Editing a minibinder against a ribonuclease P protein

Our target is the protein component of ribonuclease P, the enzyme that trims precursor tRNAs, from an Actinomycetes bacterium. The site combines an exposed strand edge with a neighbouring helix bearing basic and hydrophobic side chains.

The target sequence: MLPRNARLTSPEEFARTTKSGFRQSSTSLVAYLYLTEKTEPARCGLIVSKNVGGSVVRHRIARQLRHGLLEHITQLPTGALIVIRALPTATAKEVRQELDLALPKLITKSLAKK

Our starting minibinder, 67 residues long: HESKEEKKRRKRAKARLKRVDKAVEKMNNDKVEEMRFIFEEDEKGIELTVLLYDKNGKVKIRTFYAN

Structure prediction before any mutation:
């Protein structure tokens, strides 16, 4: 059995979130939010792959996004599954600001739909 | 107004992120092709799991539990 925190790495949960979730894109990232019917706390996955650059660049971008995401996680809707993927155009200087703009928009979009 | 308990929780989370930063730096190398980070809140705070994949699919995993 996978640890609780690793469930967003499963192909099924990743596919559900990116296929059925609300989507918000920016120059540096794409974010998805899928609302489950569950009352569990929100869970977030962050993905930074080789397409954003070499190991140093990936580390810097990932760090910015980890720090940014922590500031938002307690404000996420109950039962939300969130996936954030860095894009090849991401820069360490701008990615945090783009996350801070994208997440509120995504949350608002997800809660406004009936 | 942030409560005393909320301020304390935020301070702990920031300290954990510094430990995560150091651990990722030590685990990182030119063989790593993808990084995944999983955040999940429980009754004790936010748990974070780090997954670093190489090109052969081998993964290094470390979990940082809420304190």
């Amino acid at each position: 059995m996978l640890p609780r925190n690793a469930r967003l790495t499963s192909p099924e949960e990743f596919a559900r979130t990116t296929k059925s979730g609300f989507r918000q894109s920016s120059t540096s990232l794409v974010a998805y939010l899928y609302l489950t019917e569950k009352t569990e706390p929100a869970r977030c996955g962050l993905i930074v792959s080789k397409n954003v650059g070499g190991s140093v660049v990936r580390h810097r971008i990932a760090r910015q996004l980890r720090h940014g995401l922590l500031e938002h996680i307690t404000q996420l809707p109950t039962g939300a599954l969130i996936v954030i993927r860095a894009l090849p155009t991401a820069t360490a200087k701008e990615v945090r600001q783009e996350l801070d703009l994208a997440l509120p928009k995504l949350i608002t979009k997800s809660l406004a739909k009936k | 107004h942030e409560s005393k308990e909320e301020k304390k929780r935020r301070k702990r989370a920031k300290a954990r992120l510094k430990r995560v930063d150091k651990a990722v730096e030590k685990m990182n190398n030119d063989k790593v092709e993808e990084m995944r980070f999983i955040f999940e809140e429980d009754e004790k705070g936010i748990e974070l799991t780090v997954l670093l994949y190489d090109k052969n699919g081998k993964v290094k995993i470390r979990t940082f539990y809420a304190n």

The binder's first strand pairs with the target's edge from Cys44 to Lys50, while its first helix lies along the target's helix. All structures and outcomes here are computed rather than measured, so read every binding effect as a prediction. Each mutant is compared with the template, the best design so far, and its edits are dropped unless it improves on it.

1. Would you call the binder edits Asn29Val and Glu41Pro a gain or a loss for binding? A predicted gain, and this mutant becomes the template. Loop residue Asn29 only grazes the target, whereas valine rests against target Ser55 and His59, with a backbone hydrogen bond to Arg58. In the first strand, proline turns a glancing contact into packing against the target's Pro41 and Ile73. Nonpolar packing plausibly helps, though we cannot divide the credit.

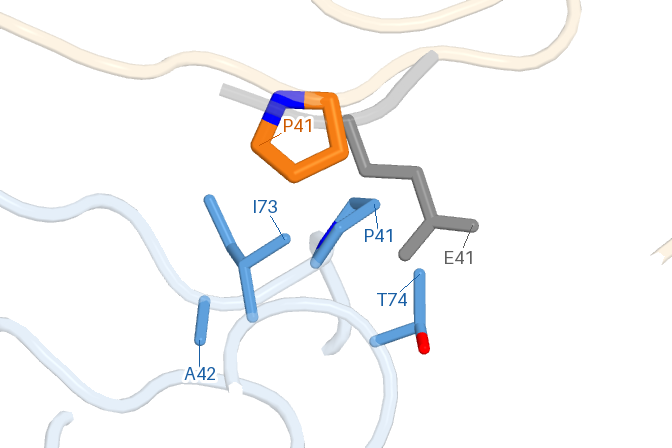
Glu41Pro beside target Pro41, Ala42, Ile73 and Thr74, with the old side chain gray, the new one orange and target residues blue. Here and below, any dashes link polar atoms that lie close in one sampled model; a bond that most other predictions lack is treated as absent in the text.

2. How would you rate Leu48Gly with Ile61Leu: helpful, harmful or neutral? Neutral, by prediction. Binder Leu48, in the second strand, and Ile61, in the third, only brush target Arg66 and Asn5 respectively. Their replacements make no lasting contact, so there seems little to lose.

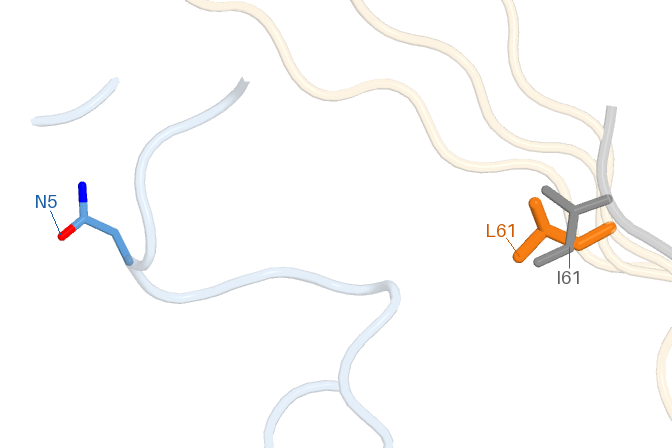
Ile61Leu near target Asn5.

3. How would you characterise the effect of Arg10Gln with Glu34Pro? Very unfavourable: predicted binding suffers greatly. In the template, helix residue Arg10 scarcely reaches target Glu71, while strand residue Glu34 lies against target Ile47 and Ser49. The mutant cannot be placed reliably, so we have no new contacts to read. Proline lacks a backbone NH and may distort the pairing strand, but this pair alone cannot establish that.

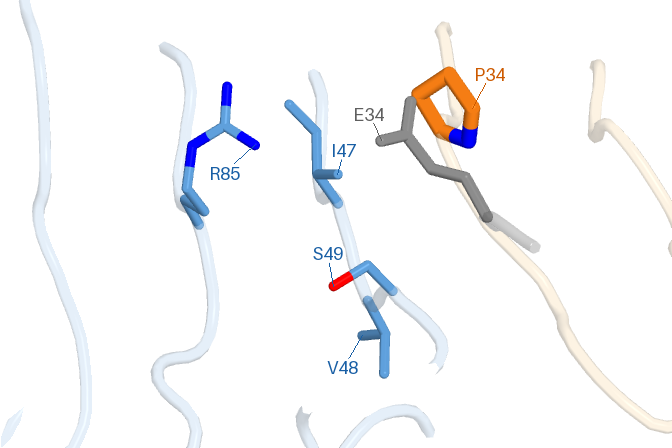
Glu34Pro, laid onto the template's pose, with target Ile47, Val48, Ser49 and Arg85.

4. Would the binder bind better or worse after Arg10Lys and Val29Ile? Neither; binding is expected to be similar. Lysine, like arginine, only skims target Glu71. Isoleucine keeps valine's loop contacts and adds packing against target Arg58, but its extra carbon apparently buys nothing.

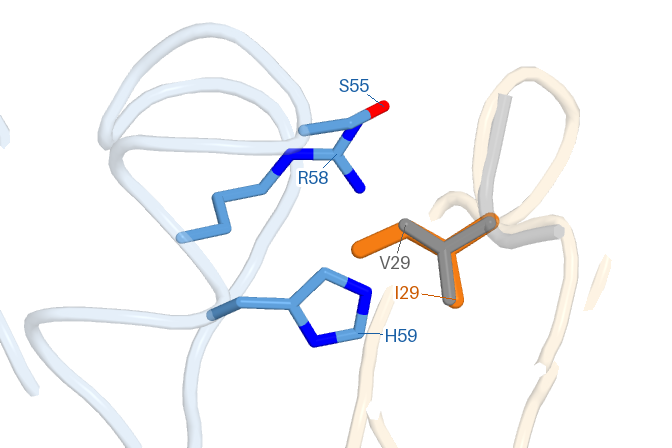
Val29Ile with target Ser55, Arg58 and His59.

5. Is the effect of Val29Met with Arg36Leu on affinity positive, negative or null? Negative, as modelled. Methionine preserves valine's contacts, but strand residue Arg36 leans on target Phe14, and leucine gives that up for faint contact with target Gly45, Leu46 and Ile47. Either the lost packing or the longer, more flexible loop side chain could be responsible.

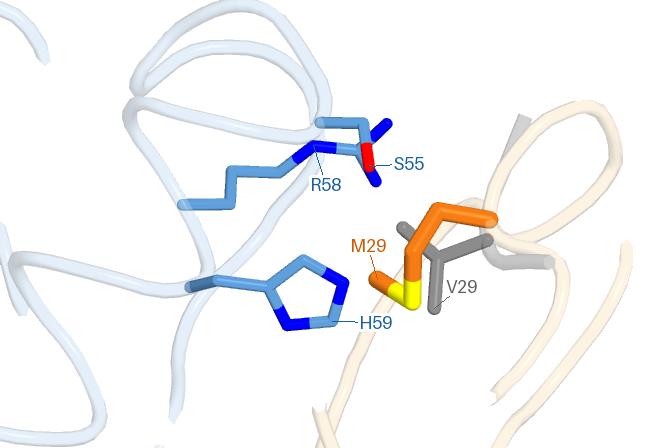
Val29Met with target Ser55, Arg58 and His59.

6. In your view, is Phe37Leu with Phe39Lys a gain or a loss? A large predicted loss, with no dependable bound arrangement. In the template, both phenylalanines pair with the target's backbone. Their rings also reach its helix, Phe37 at target Ala62 and Arg66, and Phe39 at target Arg66, Leu69 and Ile73. Shrinking one side chain and charging the other probably undoes that packing.

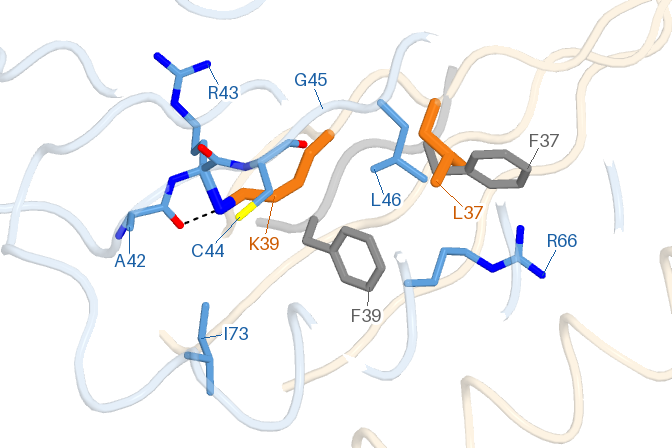
Phe39Lys and Phe37Leu with target residues including Cys44, Leu46, Arg66 and Ile73.

7. Does Glu34Pro with Arg36Leu help, hurt or do neither? It hurts predicted binding badly, and no trustworthy complex emerges. The original residues cover target Ile47, Ser49 and Phe14. Both mutants carrying Pro34 fare far worse, which strengthens our suspicion of a distorted strand, although Leu36 may contribute here.

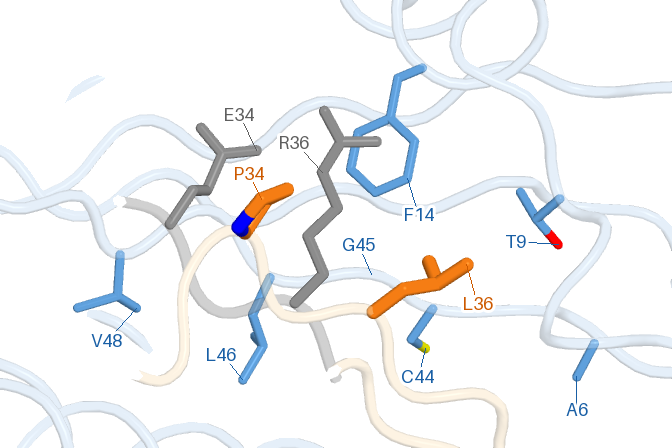
Arg36Leu and Glu34Pro with target residues including Thr9, Phe14, Leu46 and Val48.

8. How would you describe the effect of Leu48Thr with Ile61Tyr? Neutral: computed binding hardly moves. Threonine loses leucine's faint touch on target Arg66, while tyrosine settles against target Pro3, where isoleucine only brushes Asn5. Elsewhere, binder Glu25 loses its salt bridges, so these changes may cancel or simply matter little.

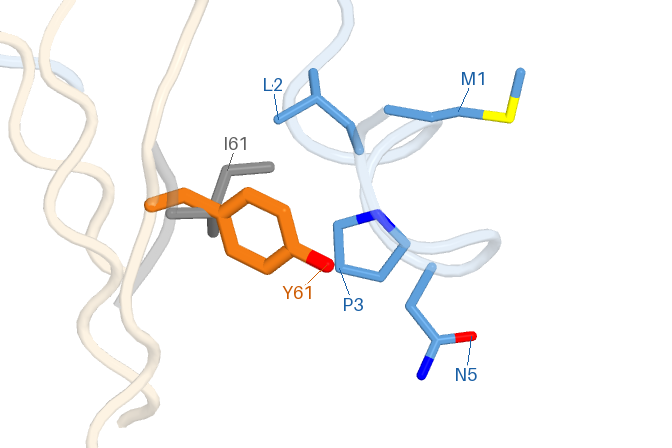
Ile61Tyr with target Met1, Leu2, Pro3 and Asn5.

9. Should we expect better or worse binding after Leu17Ile and Glu40Gln? Neither; the prediction is much the same. On the binder's helix, isoleucine retains target His67 and Leu70 but lets go of Arg66. On the strand, glutamine retains target Arg43 but not Leu8. These conservative edits seem to preserve enough packing.

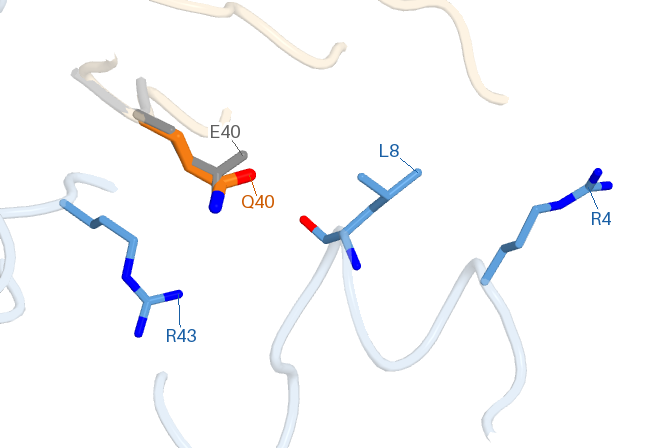
Glu40Gln with target Arg4, Leu8 and Arg43.

10. Do Glu34His and Phe39Arg have a positive, negative or null effect on affinity? The predicted effect is strongly negative, and the binder finds no convincing position. Histidine alters the residue over target Ile47 and Ser49, while arginine replaces the ring against target Leu69 and Ile73. As with Lys39, a positive charge probably suits neither that hydrophobic patch nor nearby target Arg66, though neither edit at 39 is tested alone.

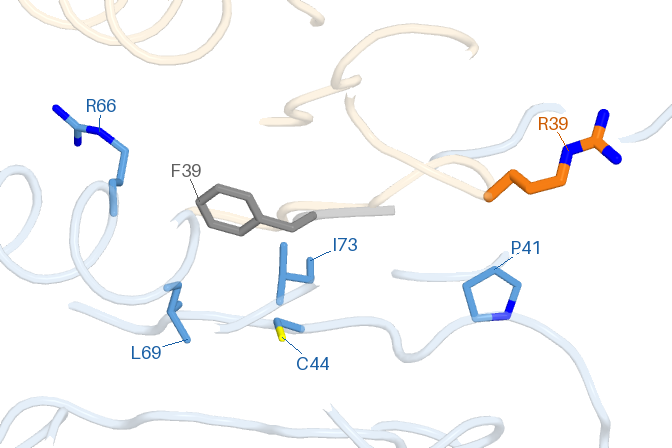
Phe39Arg, laid onto the template's pose, with target Pro41, Cys44, Arg66, Leu69 and Ile73.

11. Would you kindly tell me whether Val29Ser with Pro41Glu is a gain or a loss? A loss, in the modelled binding. Serine keeps only a trace of valine's contacts, at target Ser55, and the restored glutamate surrenders proline's packing on target Pro41 and Ile73. This mirrors the first mutant and suggests that at least one of these positions benefits from being nonpolar.

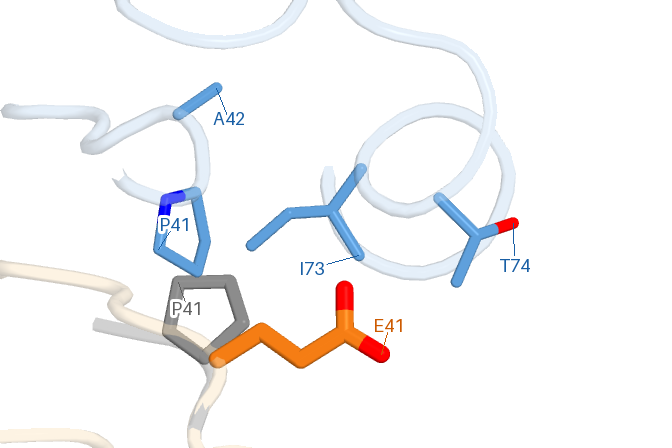
Binder Pro41Glu with target Pro41, Ala42, Ile73 and Thr74.

12. What is your rating of Met27Ile with Leu51Glu: helps, hurts or neutral? Neutral, as computed. Loop position 27 goes from grazing target His59 to a backbone hydrogen bond with it. Second-strand position 51 goes from no stable contact to brushing target Thr9. The contacts do not explain why the added bond brings no benefit.

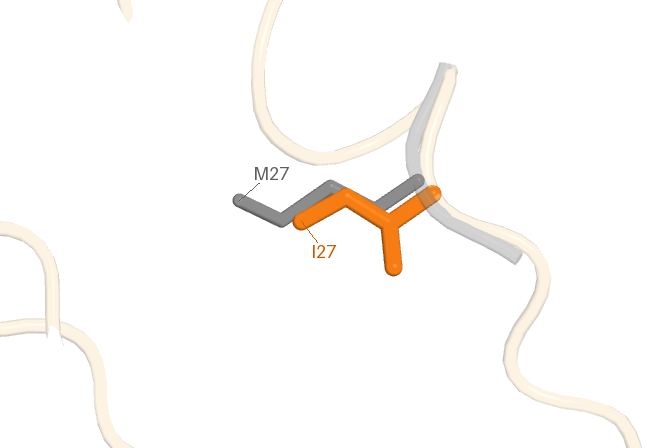
Met27Ile, with no target residue close enough to be drawn.

13. How would you characterise Arg10Gln with Glu33Asp? Neutral: predicted binding is essentially unaltered. Glutamine trades a faint contact with target Glu71 for a hydrogen bond to Thr74. Aspartate, still acidic, keeps glutamate's backbone pairing and salt bridge with target Lys50. Since Gln10 is tolerated here, Pro34 is the likelier cause of the third mutant's decline.

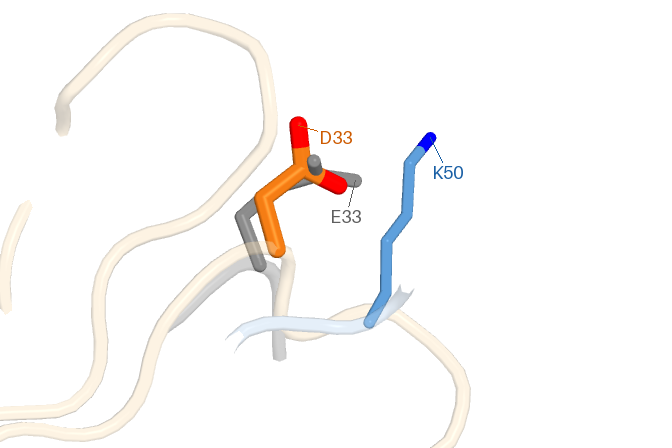
Glu33Asp with target Lys50.

14. Would binding be better or worse after Glu25Gln and Leu48Met? Neither; it is predicted to stay similar. Helix residue Glu25 forms salt bridges with target Arg63 and Arg66, whereas glutamine keeps only the packing on His59. Position 48 merely shifts its light touch from target Arg66 to Leu70. Those bridges appear dispensable, perhaps because water competes for the charges.

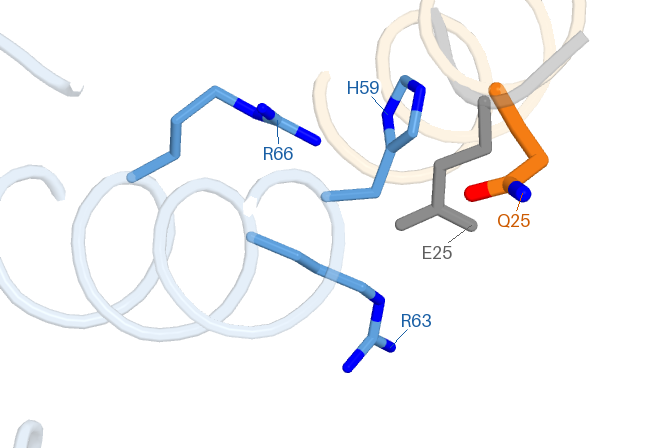
Glu25Gln with target His59, Arg63 and Arg66.

15. Is the effect of Val20Leu with Asp42Met positive, negative or null? Positive for predicted affinity, and both edits join the template. Neither helix position 20 nor strand position 42 holds a steady target contact before or after, so direct contacts do not explain it. Elsewhere, binder Asp30, Arg36 and Ile38 gain contacts with target Ser55, Ile47 and Phe14 respectively, while binder Phe39 and Glu40 lose some packing. The binder may be settling differently.

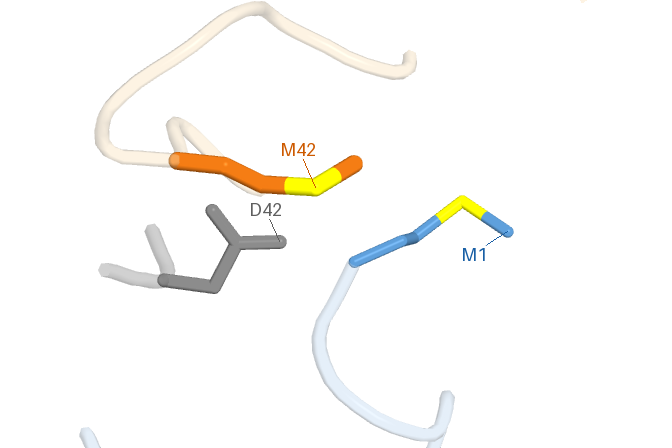
Asp42Met near target Met1, with the old binder laid onto the new pose.

16. Do you take Val29Ala with Glu47Ala for a gain or a loss? Neither; the prediction is a wash. Alanine at 29 loses packing on target His59, but still rests on Ser55, keeps the backbone hydrogen bond to Arg58 and adds one to Ser55. Binder position 47, in the second strand, loses only a glancing contact with target Arg4. A small nonpolar side chain seems sufficient in the loop.

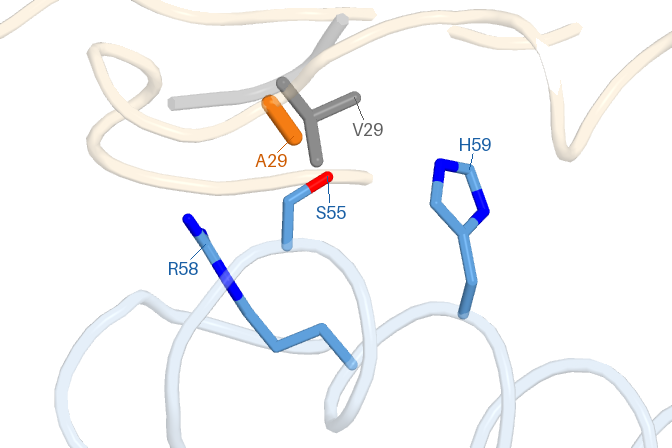
Val29Ala with target Ser55, Arg58 and His59.

17. Do Leu17Lys and Glu25Tyr help, hurt or leave things alone? They hurt predicted binding. Lysine stays against target His67 and gains a salt bridge to Glu71, but abandons leucine's packing on Arg66 and Leu70. Tyrosine loses glutamate's salt bridges and scarcely meets target His59. Since Gln25 loses those bridges harmlessly, lost hydrophobic packing at 17 is a plausible cause, though tyrosine's bulk could also matter.

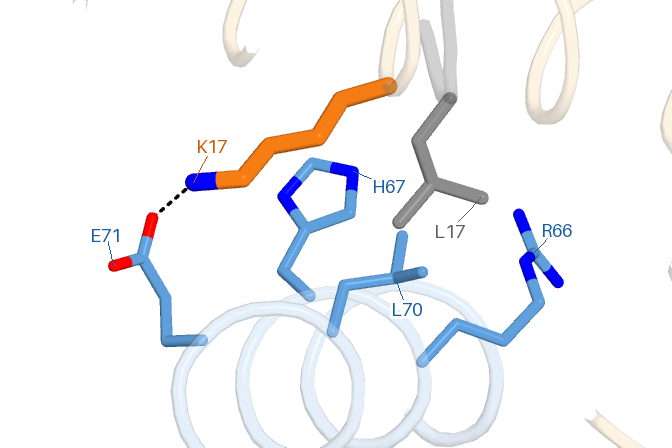
Leu17Lys with target Arg66, His67, Leu70 and Glu71.

The best design overall is mutant 15, carrying Val20Leu, Asn29Val, Glu41Pro and Asp42Met. It is predicted to bind far better than the start, with a confidently modelled interface.

Its sequence: HESKEEKKRRKRAKARLKRLDKAVEKMNVDKVEEMRFIFEPMEKGIELTVLLYDKNGKVKIRTFYAN

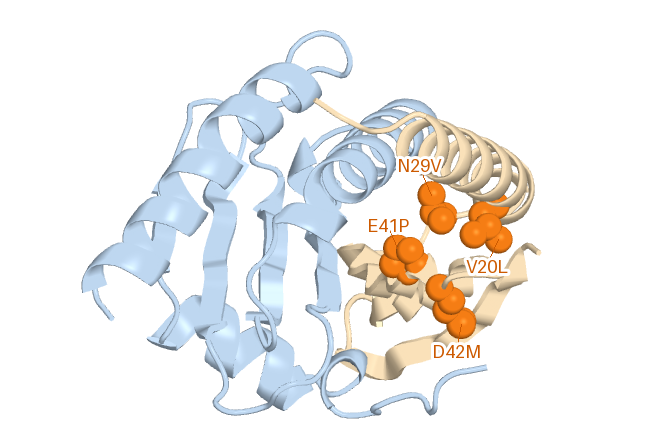
The whole final complex, with the target pale blue, the binder pale orange and side chains that differ from the start as orange spheres.

So what does this target want? The predictions favour a regular strand whose positions 33, 35, 37 and 39 pair with the backbone of target Lys50, Val48, Leu46 and Cys44. Either acidic residue serves at 33. Methionine at 35, never varied, packs on target Val48 and Arg58, and phenylalanines at 37 and 39 reach the target's helix. Binder Arg36 and Ile38 cover target Phe14.

Around that strand, the predictions favour leucine or isoleucine at 17 against target Leu70, and alanine, valine or isoleucine at 29 together with proline at 41. They also favour Leu20 and Met42 as a pair, although neither steadily touches the target. Binder positions 10, 48 and 61 tolerate several side chains, and the charge at 25 appears optional.

They argue most strongly against proline at 34 and a positive charge at 39, and less strongly against lysine at 17, leucine at 36, or polar residues at both 29 and 41. Each of those warnings is an inference from paired edits.